This site asks an antibody to cover a largely nonpolar helical surface while finding partners for the charged and polar side chains around its rim. The target is a four helix bundle protein from Flavobacteriaceae, and the binder is an antibody Fv.

Target sequence: MQFTFSEKYKDNVILKETFEFAVAIVLYAEKLEEKRKFVLANQILKSATSIGANAKEAQNAESSADFIHKMKIALKEADETEYWLFVCQQ

Starting Fv: VH: EVQLLESGGGLVQPGGSLRLSCAASGFTFSVYDMNWVRQAPGKGLEWVSSISSNGGSTYYADSLKGRFTISRDNSKNTLYLQMNSLRAEDTAVYYCARQLFTYFDIWGQGTLVTVSS VL: QSVLTQPPSASGTPGQRVTISCTGTSSNMPDNAFVSWYQQLPGTAPKLLIYGNDTRFSGVPNRFSGSKSGTSASLAISGLRSEDFADYYCGTIQQSDNTAVFGGGTRLEIK

Predicted complex (target, then binder):
């Protein structure tokens, strides 16, 4: 049996990592809620739901171009959220 | 602590109606899609219905044929299932489940619905 | 309603390893589907073990592991313990119509 790379395998890895990042944001937001940081937690939860929604749309993409478009939106939001989380921890 | 608590189950005759409730606490209810999953005695899990976080989209298992209506009240942190035209095959424990993107991470303890003459 | 196929039962002895299969179709378990696994102890609600095919949920021991290849997924449990006696379900959310589907369940017995 021979292992081969394909564009679909790369897409699945990106999708999986994007969903897992969104999950991590949700879990972090729940910790913020425990500390009564409700305004910040709500903003981060909105970011997580947007990231997840775009990843879900990409999972149902009708073309490679549509997939790339949806994933670019999700990944841009993930990068912005990661920066905010880094700043908040400082 | 994150919790889901179902209520409203009981004994009902065929053709009857029943409304289930699921009280959520310990998390921001309004940002999560919510689901009902049922389990007939001695049987496996069967997905019933889901509702989007804002209540704008609802989805149902084909087997329900429009007999059930999922709804939510985000101001009360409560999920509902209105069940009409009940049949014996609807006898099951009904679980409410929180959806986190592609899976169900928090489940309630369930409430038993028995449809019998 | 579509159903993922699981063996109805599995068994093992304490300390051994067992695998539980979950097989779908290209329509309900496509290459980009994500499989989750749930444990249901007798008389209790299901709880999440594995999501994203192979990622353990918080607090789940590392002796539980998952995998997916094509339309088949597998849950592996190593170092079996008597407390692992339970029903195990695979599940996935079908992206084409935002519905969920579960396997028929596997009763794991520890002998």
């Amino acid at each position: 049996m021979q292992f081969t790379f394909s564009e679909k395998y790369k897409d699945n890895v990106i999708l999986k990592e994007t969903f897992e990042f969104a999950v991590a944001i949700v879990l972090y937001a729940e910790k913020l809620e425990e500390k009564r940081k409700f305004v910040l937690a709500n903003q981060i939860l909105k970011s997580a739901t947007s990231i997840g929604a775009n990843a879900k749309e990409a999972q149902n993409a009708e073309s490679s171009a549509d997939f790339i478009h949806k994933m670019k939106i999700a990944l841009k939001e993930a990068d912005e959220t990661e920066y905010w989380l880094f700043v908040c921890q400082q | 602590e994150v919790q889901l608590l179902e209520s409203g189950g009981g004994l009902v005759q065929p053709g009857g109606s029943l409304r289930l409730s699921c009280a959520a606490s310990g998390f921001t209810f309004s940002v999560y899609d919510m689901n009902w999953v049922r389990q007939a005695p001695g049987k496996g899990l069967e997905w019933v219905s889901s509702i989007s976080s804002n209540g704008g989209s609802t989805y149902y298992a084909d087997s329900l044929k429009g007999r059930f209506t999922i709804s939510r009240d985000n101001s009360k942190n409560t999920l509902y299932l209105q069940m009409n035209s009940l049949r014996a095959e609807d006898t099951a424990v009904y679980y409410c489940a929180r959806q986190l993107f592609t899976y169900f991470d928090i489940w309630g303890q369930g409430t038993l619905v028995t449809v019998s003459s | 309603q579509s159903v993922l196929t699981q063996p109805p039962s599995a068994s093992g002895t304490p300390g051994q390893r067992v695998t539980i299969s979950c097989t779908g179709t290209s329509s309900n378990m496509p290459d980009n589907a994500f499989v989750s696994w749930y444990q249901q102890l007798p008389g209790t609600a299901p709880k999440l073990l594995i999501y994203g095919n192979d990622t353990r949920f918080s607090g789940v021991p590392n002796r539980f592991s998952g995998s997916k290849s094509g339309t088949s997924a597998s849950l592996a449990i190593s170092g079996l313990r008597s407390e692992d006696f339970a029903d195990y379900y695979c599940g996935t959310i079908q992206q084409s119509d935002n519905t969920a589907v579960f396997g028929g369940g596997t009763r794991l017995e520890i002998k």

Every structure and every verdict on binding here is computed, not measured. Numbering runs sequentially along each chain. Antibody residues are marked heavy or light, and the partners they contact belong to the target.

At the start, heavy Leu100 and Phe101 in CDR-H3 cover a patch that includes target Phe19, Ala22, Val23 and Val26. At the rim, heavy Arg98 forms a salt bridge with target Glu30, and light Asp54 forms another with target Lys16. Each mutant is built on and compared with the template, the best design so far.

## Mutant 1

Heavy Thr28Ile with light Asp31Thr/Ser96Thr is predicted to be strongly deleterious. In the template, heavy Thr28 hydrogen-bonds to target Glu33 and rests against Leu45, light Asp31 makes a backbone hydrogen bond to Asn12, and light Ser96 only grazes Asn60. Isoleucine lacks threonine's hydroxyl, which may cost the bond to Glu33, but the mutant cannot be placed reliably on the target and no single mutation can be blamed.

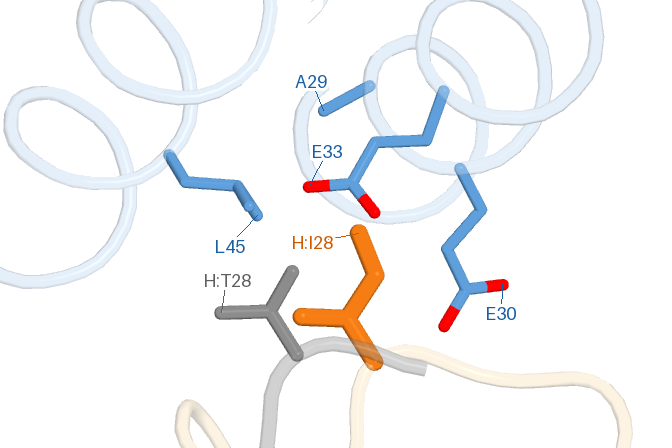
Heavy Thr28Ile near target Glu30, Glu33 and Leu45, with the old side chain gray, the new one orange and target residues blue. The close-ups each come from a single predicted structure, whose polar contacts are dashed; a bond that most other predictions lack is treated as absent in the text.

## Mutant 2

With heavy Gln99Leu and light Gln95Pro, predicted binding is stronger. Heavy position 99 has no consistent target contact before or after. In CDR-L3, light Pro95 gives up packing against target Lys56 but keeps Gln59 and the backbone hydrogen bond to Asn60. Elsewhere, heavy Phe101 trades Ala48 for Thr49, and light Phe34 loses Gln59. Proline may stiffen its loop in a useful shape, though either mutation could be responsible. Both enter the template.

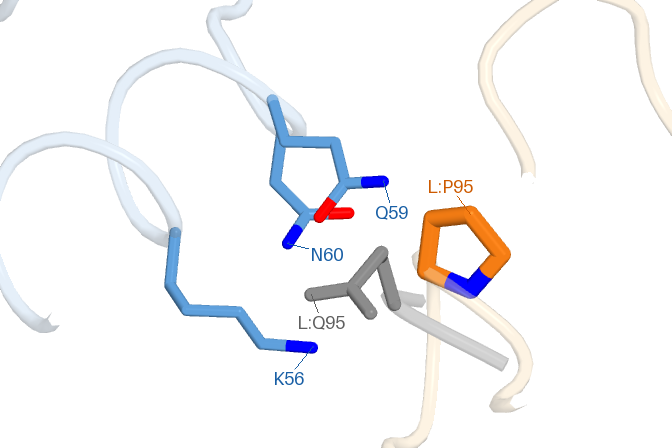
Light Gln95Pro beside target Lys56, Gln59 and Asn60.

## Mutant 3

Heavy Gly26Arg is predicted to be beneficial and is carried forward. The glycine in CDR-H1 just brushes target Glu33, and the arginine finds no lasting partner. A positive charge might suit this acidic edge from a distance, but the contacts do not explain the gain.

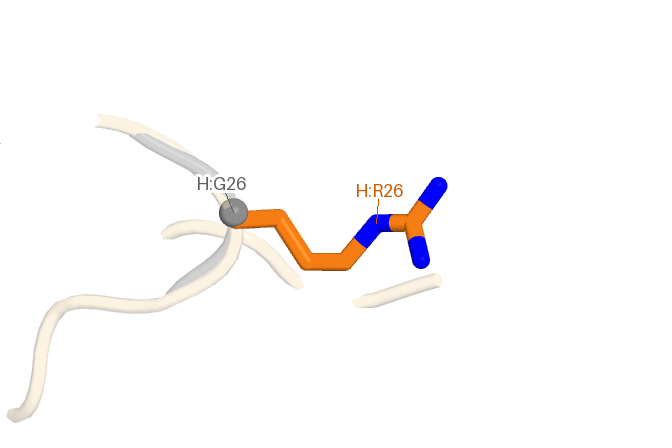
Heavy Gly26Arg, with no target residue near enough to draw.

## Mutant 4

Heavy Val31Ala/Phe101Trp with light Pro95Thr is predicted to destabilize the complex. Heavy Ala31 settles against target Leu45, which valine hardly reaches in the template. Heavy Trp101 covers much the same patch as phenylalanine, exchanging Thr49 for Ala48, but loses a backbone hydrogen bond to Lys56. Light Thr95 lies against Gln59 and Asn60, while light Thr55 loses its packing on Glu20. Giving up proline's rigidity is one possible cost among these mixed changes.

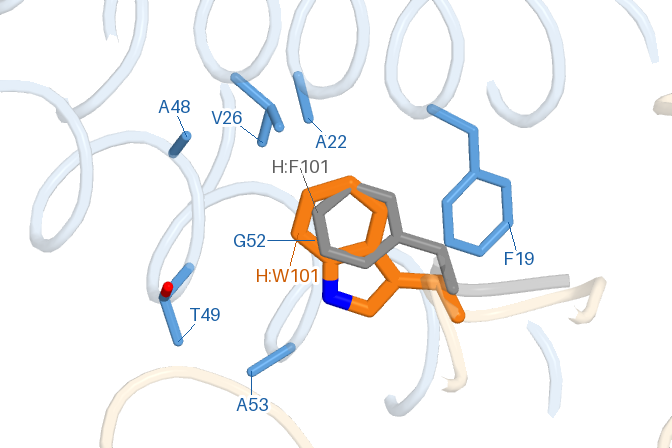
Heavy Phe101Trp among target Phe19, Ala22, Val26, Ala48 and Gly52.

## Mutant 5

Light Asn98Tyr is predicted to be damaging. Asparagine hydrogen-bonds to target Lys56, whereas tyrosine only lies against it. A new salt bridge between heavy Asp33 and that lysine does not make up the difference. As this is a lone mutation, it suggests that a compact hydrogen-bond acceptor suits the position better than an aromatic ring.

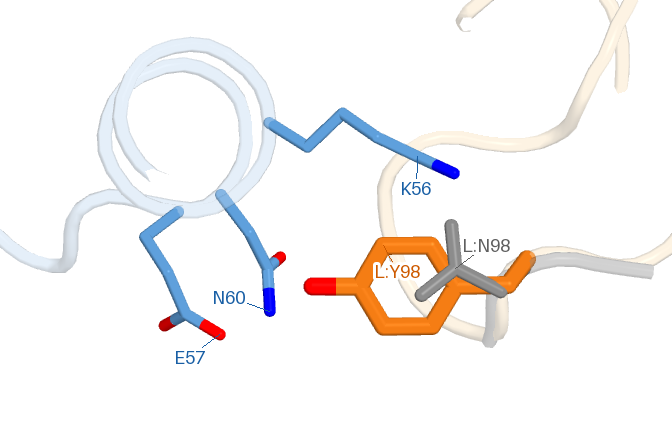
Light Asn98Tyr near target Lys56, Glu57 and Asn60.

## Mutant 6

Predicted binding is weaker for heavy Phe101Trp with light Asn98Thr. The tryptophan stays on the nonpolar patch but loses target Thr49, and heavy Leu100 comes away from Val26. Both mutated positions also lose their hydrogen bonds to Lys56, which the shorter threonine scarcely reaches. This fits a preference for light Asn98, while leaving tryptophan's own effect unresolved.

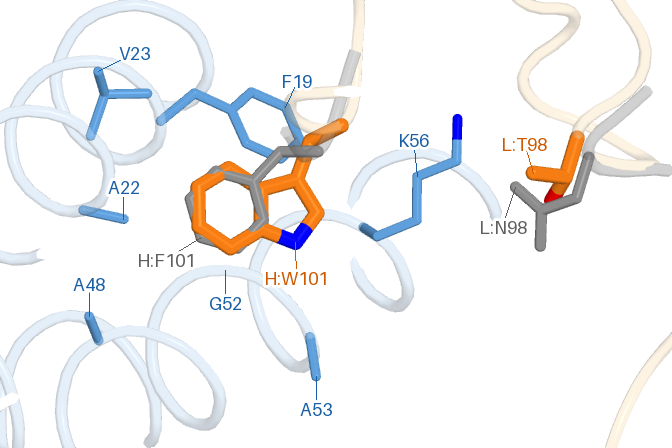
Heavy Phe101Trp and light Asn98Thr with target Phe19, Val23, Gly52 and Lys56.

## Mutant 7

Heavy Leu99Ile with light Asp31Ser/Thr55Ile is predicted to be deleterious. Heavy position 99 has little contact either way, and light Ser31 preserves the backbone bond to target Asn12. The clearest change is in CDR-L2, where light Thr55 hydrogen-bonds to Lys16 and Glu20 and isoleucine merely presses against them. Covering charges without offering a polar partner is a likely penalty. Heavy Thr28 also loses its contact with Leu45.

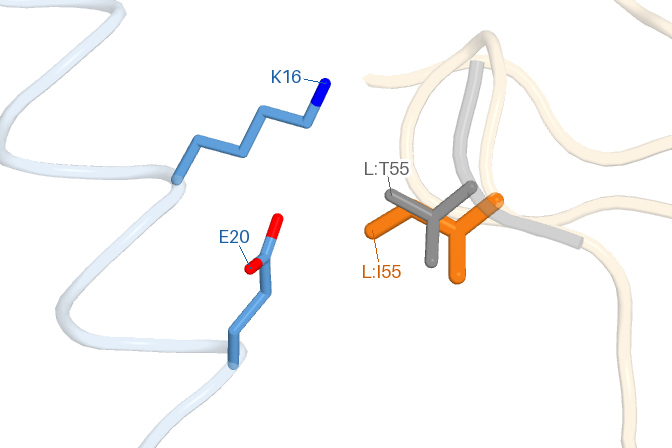
Light Thr55Ile beside target Lys16 and Glu20.

## Mutant 8

Heavy Leu100Val/Phe101Leu with light Pro95Arg is predicted to destabilize the complex severely. No dependable bound structure emerges, so only the old contacts offer clues. Both heavy mutations shrink side chains that cover target Val23 and Val26, probably leaving the patch underfilled. Replacing the rigid proline beside Gln59 with a long, charged arginine may add to the cost.

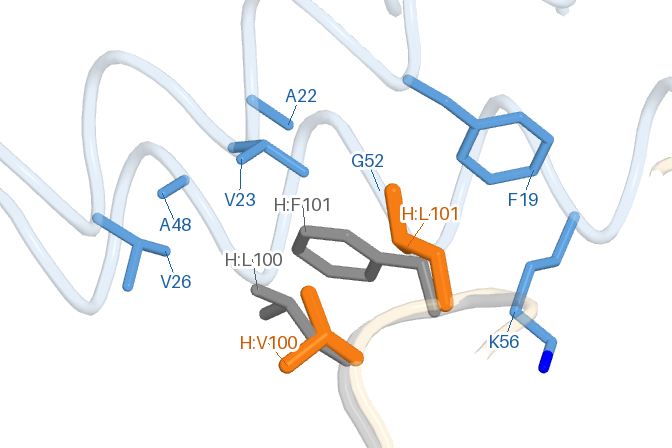
Heavy Leu100Val/Phe101Leu laid onto the template's pose, near target Phe19, Val23, Val26 and Gly52.

## Mutant 9

For heavy Arg98Ile with light Gly52Lys/Asn98Leu, predicted binding is far weaker, and the binding mode is uncertain. Aliphatic side chains can supply neither the salt bridge from heavy Arg98 to target Glu30 nor the hydrogen bond from light Asn98 to Lys56. Light Lys52 would also put a positive charge where glycine skirts target Lys16. Any of these could contribute.

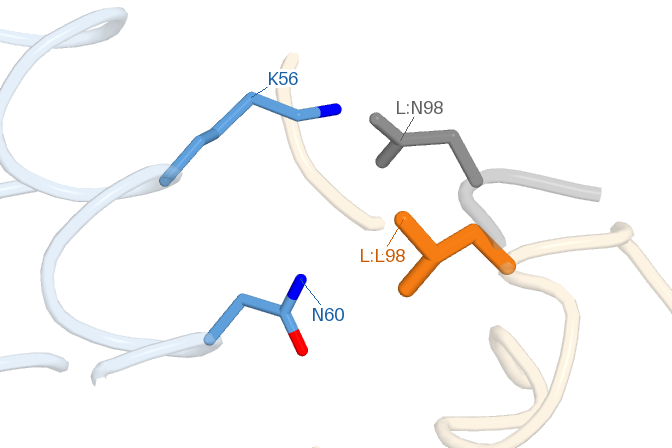
Light Asn98Leu laid onto the template's pose, beside target Lys56 and Asn60.

## Mutant 10

Heavy Val31Ala/Tyr32Phe/Phe101Trp is predicted to be advantageous, and all three mutations join the template. Heavy Ala31 meets target Leu45, and heavy Phe32 keeps tyrosine's contact with Val26. Heavy Trp101 again gains Ala48 while losing Thr49 and the bond to Lys56, and heavy Leu100 loses Val26.

Mutant 4 shares two of these mutations, so the difference lies in adding heavy Tyr32Phe, keeping light Pro95, or both. The tyrosine hydrogen-bonds to target Glu30 in the starting design but no longer does so going into this mutant, so its hydroxyl may be dispensable.

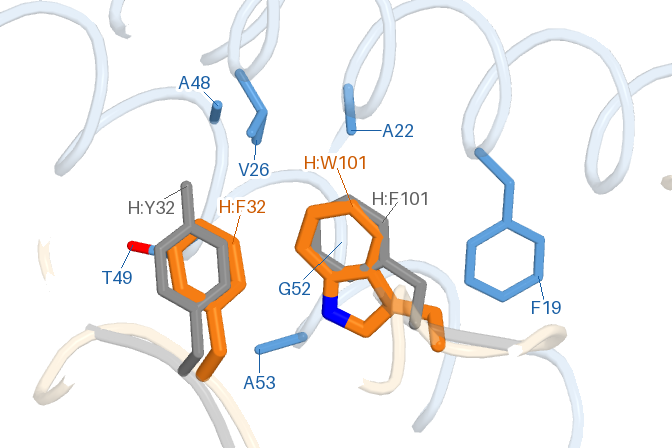
Heavy Tyr32Phe/Phe101Trp with target Phe19, Ala22, Val26, Ala48 and Gly52.

## Mutant 11

Heavy Tyr103Leu is predicted to stabilize the complex and is retained. The tyrosine sits against target Val23, which leucine only skims. However, light Tyr51 now reaches Val23, and light Phe57 reaches Leu27. The smaller CDR-H3 side chain appears to let the light chain fit more closely, a reason to look beyond the mutated residue when reading a result.

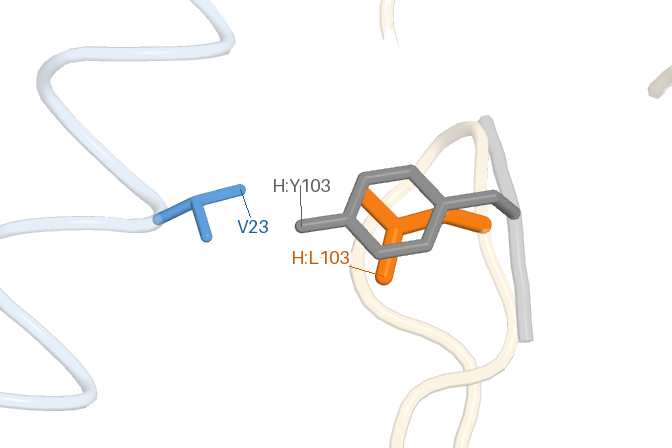
Heavy Tyr103Leu next to target Val23.

## Mutant 12

Heavy Arg26Ala/Leu100Phe is predicted to be highly damaging. Heavy position 26 remains at the fringe of target Glu33. Where heavy Leu100 contacts Val23, phenylalanine spreads over Ala22, Val23, Val26, Ala48 and Thr49, but heavy Trp101 loses Val23, Val26 and Ala48. The two rings seem to compete for one surface, although removing the arginine, itself an earlier gain, may also matter.

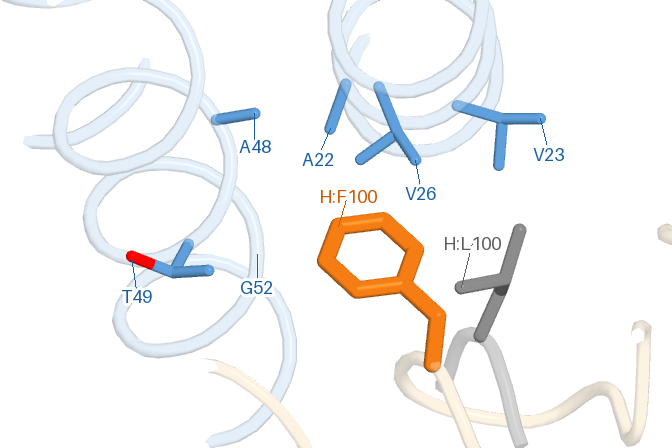
Heavy Leu100Phe among target Ala22, Val23, Val26, Ala48 and Thr49.

## Mutant 13

With heavy Phe27Leu/Arg98Gln/Leu100Gly, predicted binding is much weaker, and no trustworthy pose results. Neutral glutamine cannot keep the salt bridge to target Glu30, while glycine removes the side chain resting on Val23 and may loosen CDR-H3. Heavy Phe27 has only marginal contact with Glu30 and Glu33, but could help shape its own loop. These effects cannot be separated.

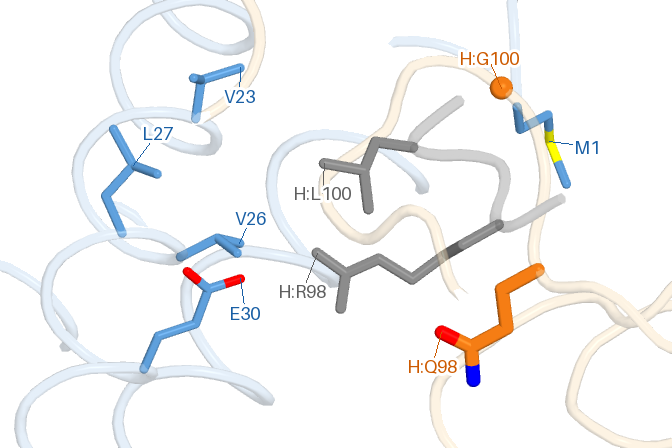
Heavy Arg98Gln/Leu100Gly near target Val23, Val26, Leu27 and Glu30.

## Mutant 14

Heavy Trp101Ser is predicted to be deleterious. In the current template, the tryptophan spans target Phe19, Ala22, Val23, Val26, Ala48, Thr49 and Gly52, whereas serine keeps only Phe19. Small residues such as alanine and glycine leave room on a helical face for a broad ring, and this single mutation suggests that filling that room matters.

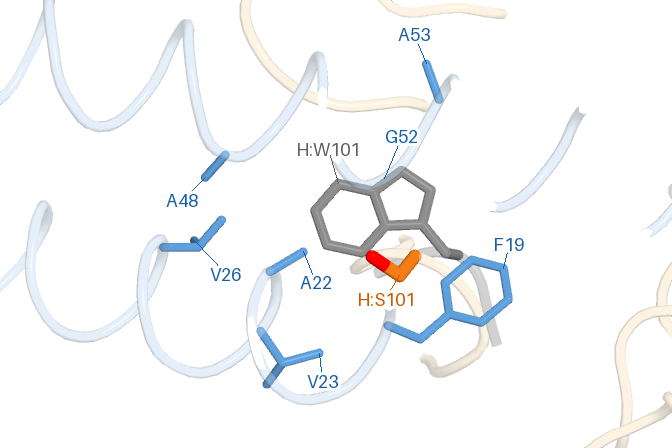
Heavy Trp101Ser with target Phe19, Ala22, Val23, Val26, Ala48 and Gly52.

## Mutant 15

Heavy Phe32Trp/Leu100Asp is predicted to destabilize the complex greatly. In the template, heavy Phe32 lies against target Val26 and Leu45, and heavy Leu100 against Val23. Aspartate would bring a charge onto nonpolar surface, and tryptophan may be too bulky for its place. Both explanations are tentative, as the mutant has no well-defined bound position.

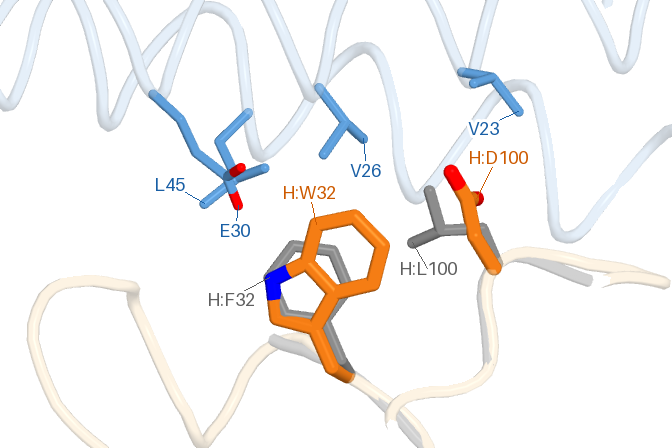
Heavy Phe32Trp/Leu100Asp laid onto the template's pose, near target Val23, Val26, Glu30 and Leu45.

## The resulting design

The best design is mutant 11, whose predicted binding is far stronger than that of the starting Fv, with a confidently modelled interface. It carries heavy Gly26Arg/Val31Ala/Tyr32Phe/Gln99Leu/Phe101Trp/Tyr103Leu and light Gln95Pro.

Final Fv: VH: EVQLLESGGGLVQPGGSLRLSCAASRFTFSAFDMNWVRQAPGKGLEWVSSISSNGGSTYYADSLKGRFTISRDNSKNTLYLQMNSLRAEDTAVYYCARLLWTLFDIWGQGTLVTVSS VL: QSVLTQPPSASGTPGQRVTISCTGTSSNMPDNAFVSWYQQLPGTAPKLLIYGNDTRFSGVPNRFSGSKSGTSASLAISGLRSEDFADYYCGTIQPSDNTAVFGGGTRLEIK

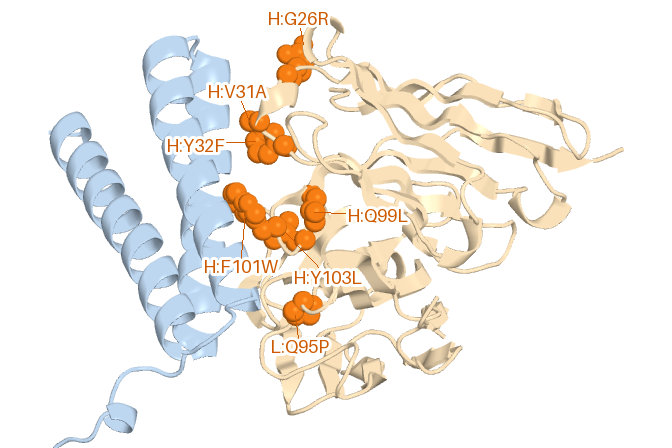
The whole final complex, with the target pale blue, the antibody pale orange and side chains that differ from the start as orange spheres.

At the centre of this site, the predictions favor a large aromatic residue at heavy 101, reaching from target Phe19 and Val26 across to Ala48 and Gly52. Moderately sized nonpolar neighbours support it: leucine at heavy 100 on Val23, and phenylalanine at heavy 32 on Val26 and Leu45. Leucine is preferred to tyrosine at heavy 103, apparently making way for light Tyr51 and Phe57. Heavy Arg26 helps without a clear contact, whereas heavy Ala31, Phe32, Leu99 and Trp101 and light Pro95 improve on the original residues only as tested in combination.

At the rim, the predictions favor keeping polar partners: heavy Arg98 for target Glu30, heavy Thr28 for Glu33, light Asp54 for Lys16, light Thr55 for Lys16 and Glu20, and light Asn98 for Lys56. Of these, only light Asn98 is tested alone. The changes to avoid are nonpolar replacements for these partners, a small side chain at heavy 101 and, judging from combined mutations, anything at heavy 100 that is smaller, charged or bulky enough to compete with the neighbouring ring.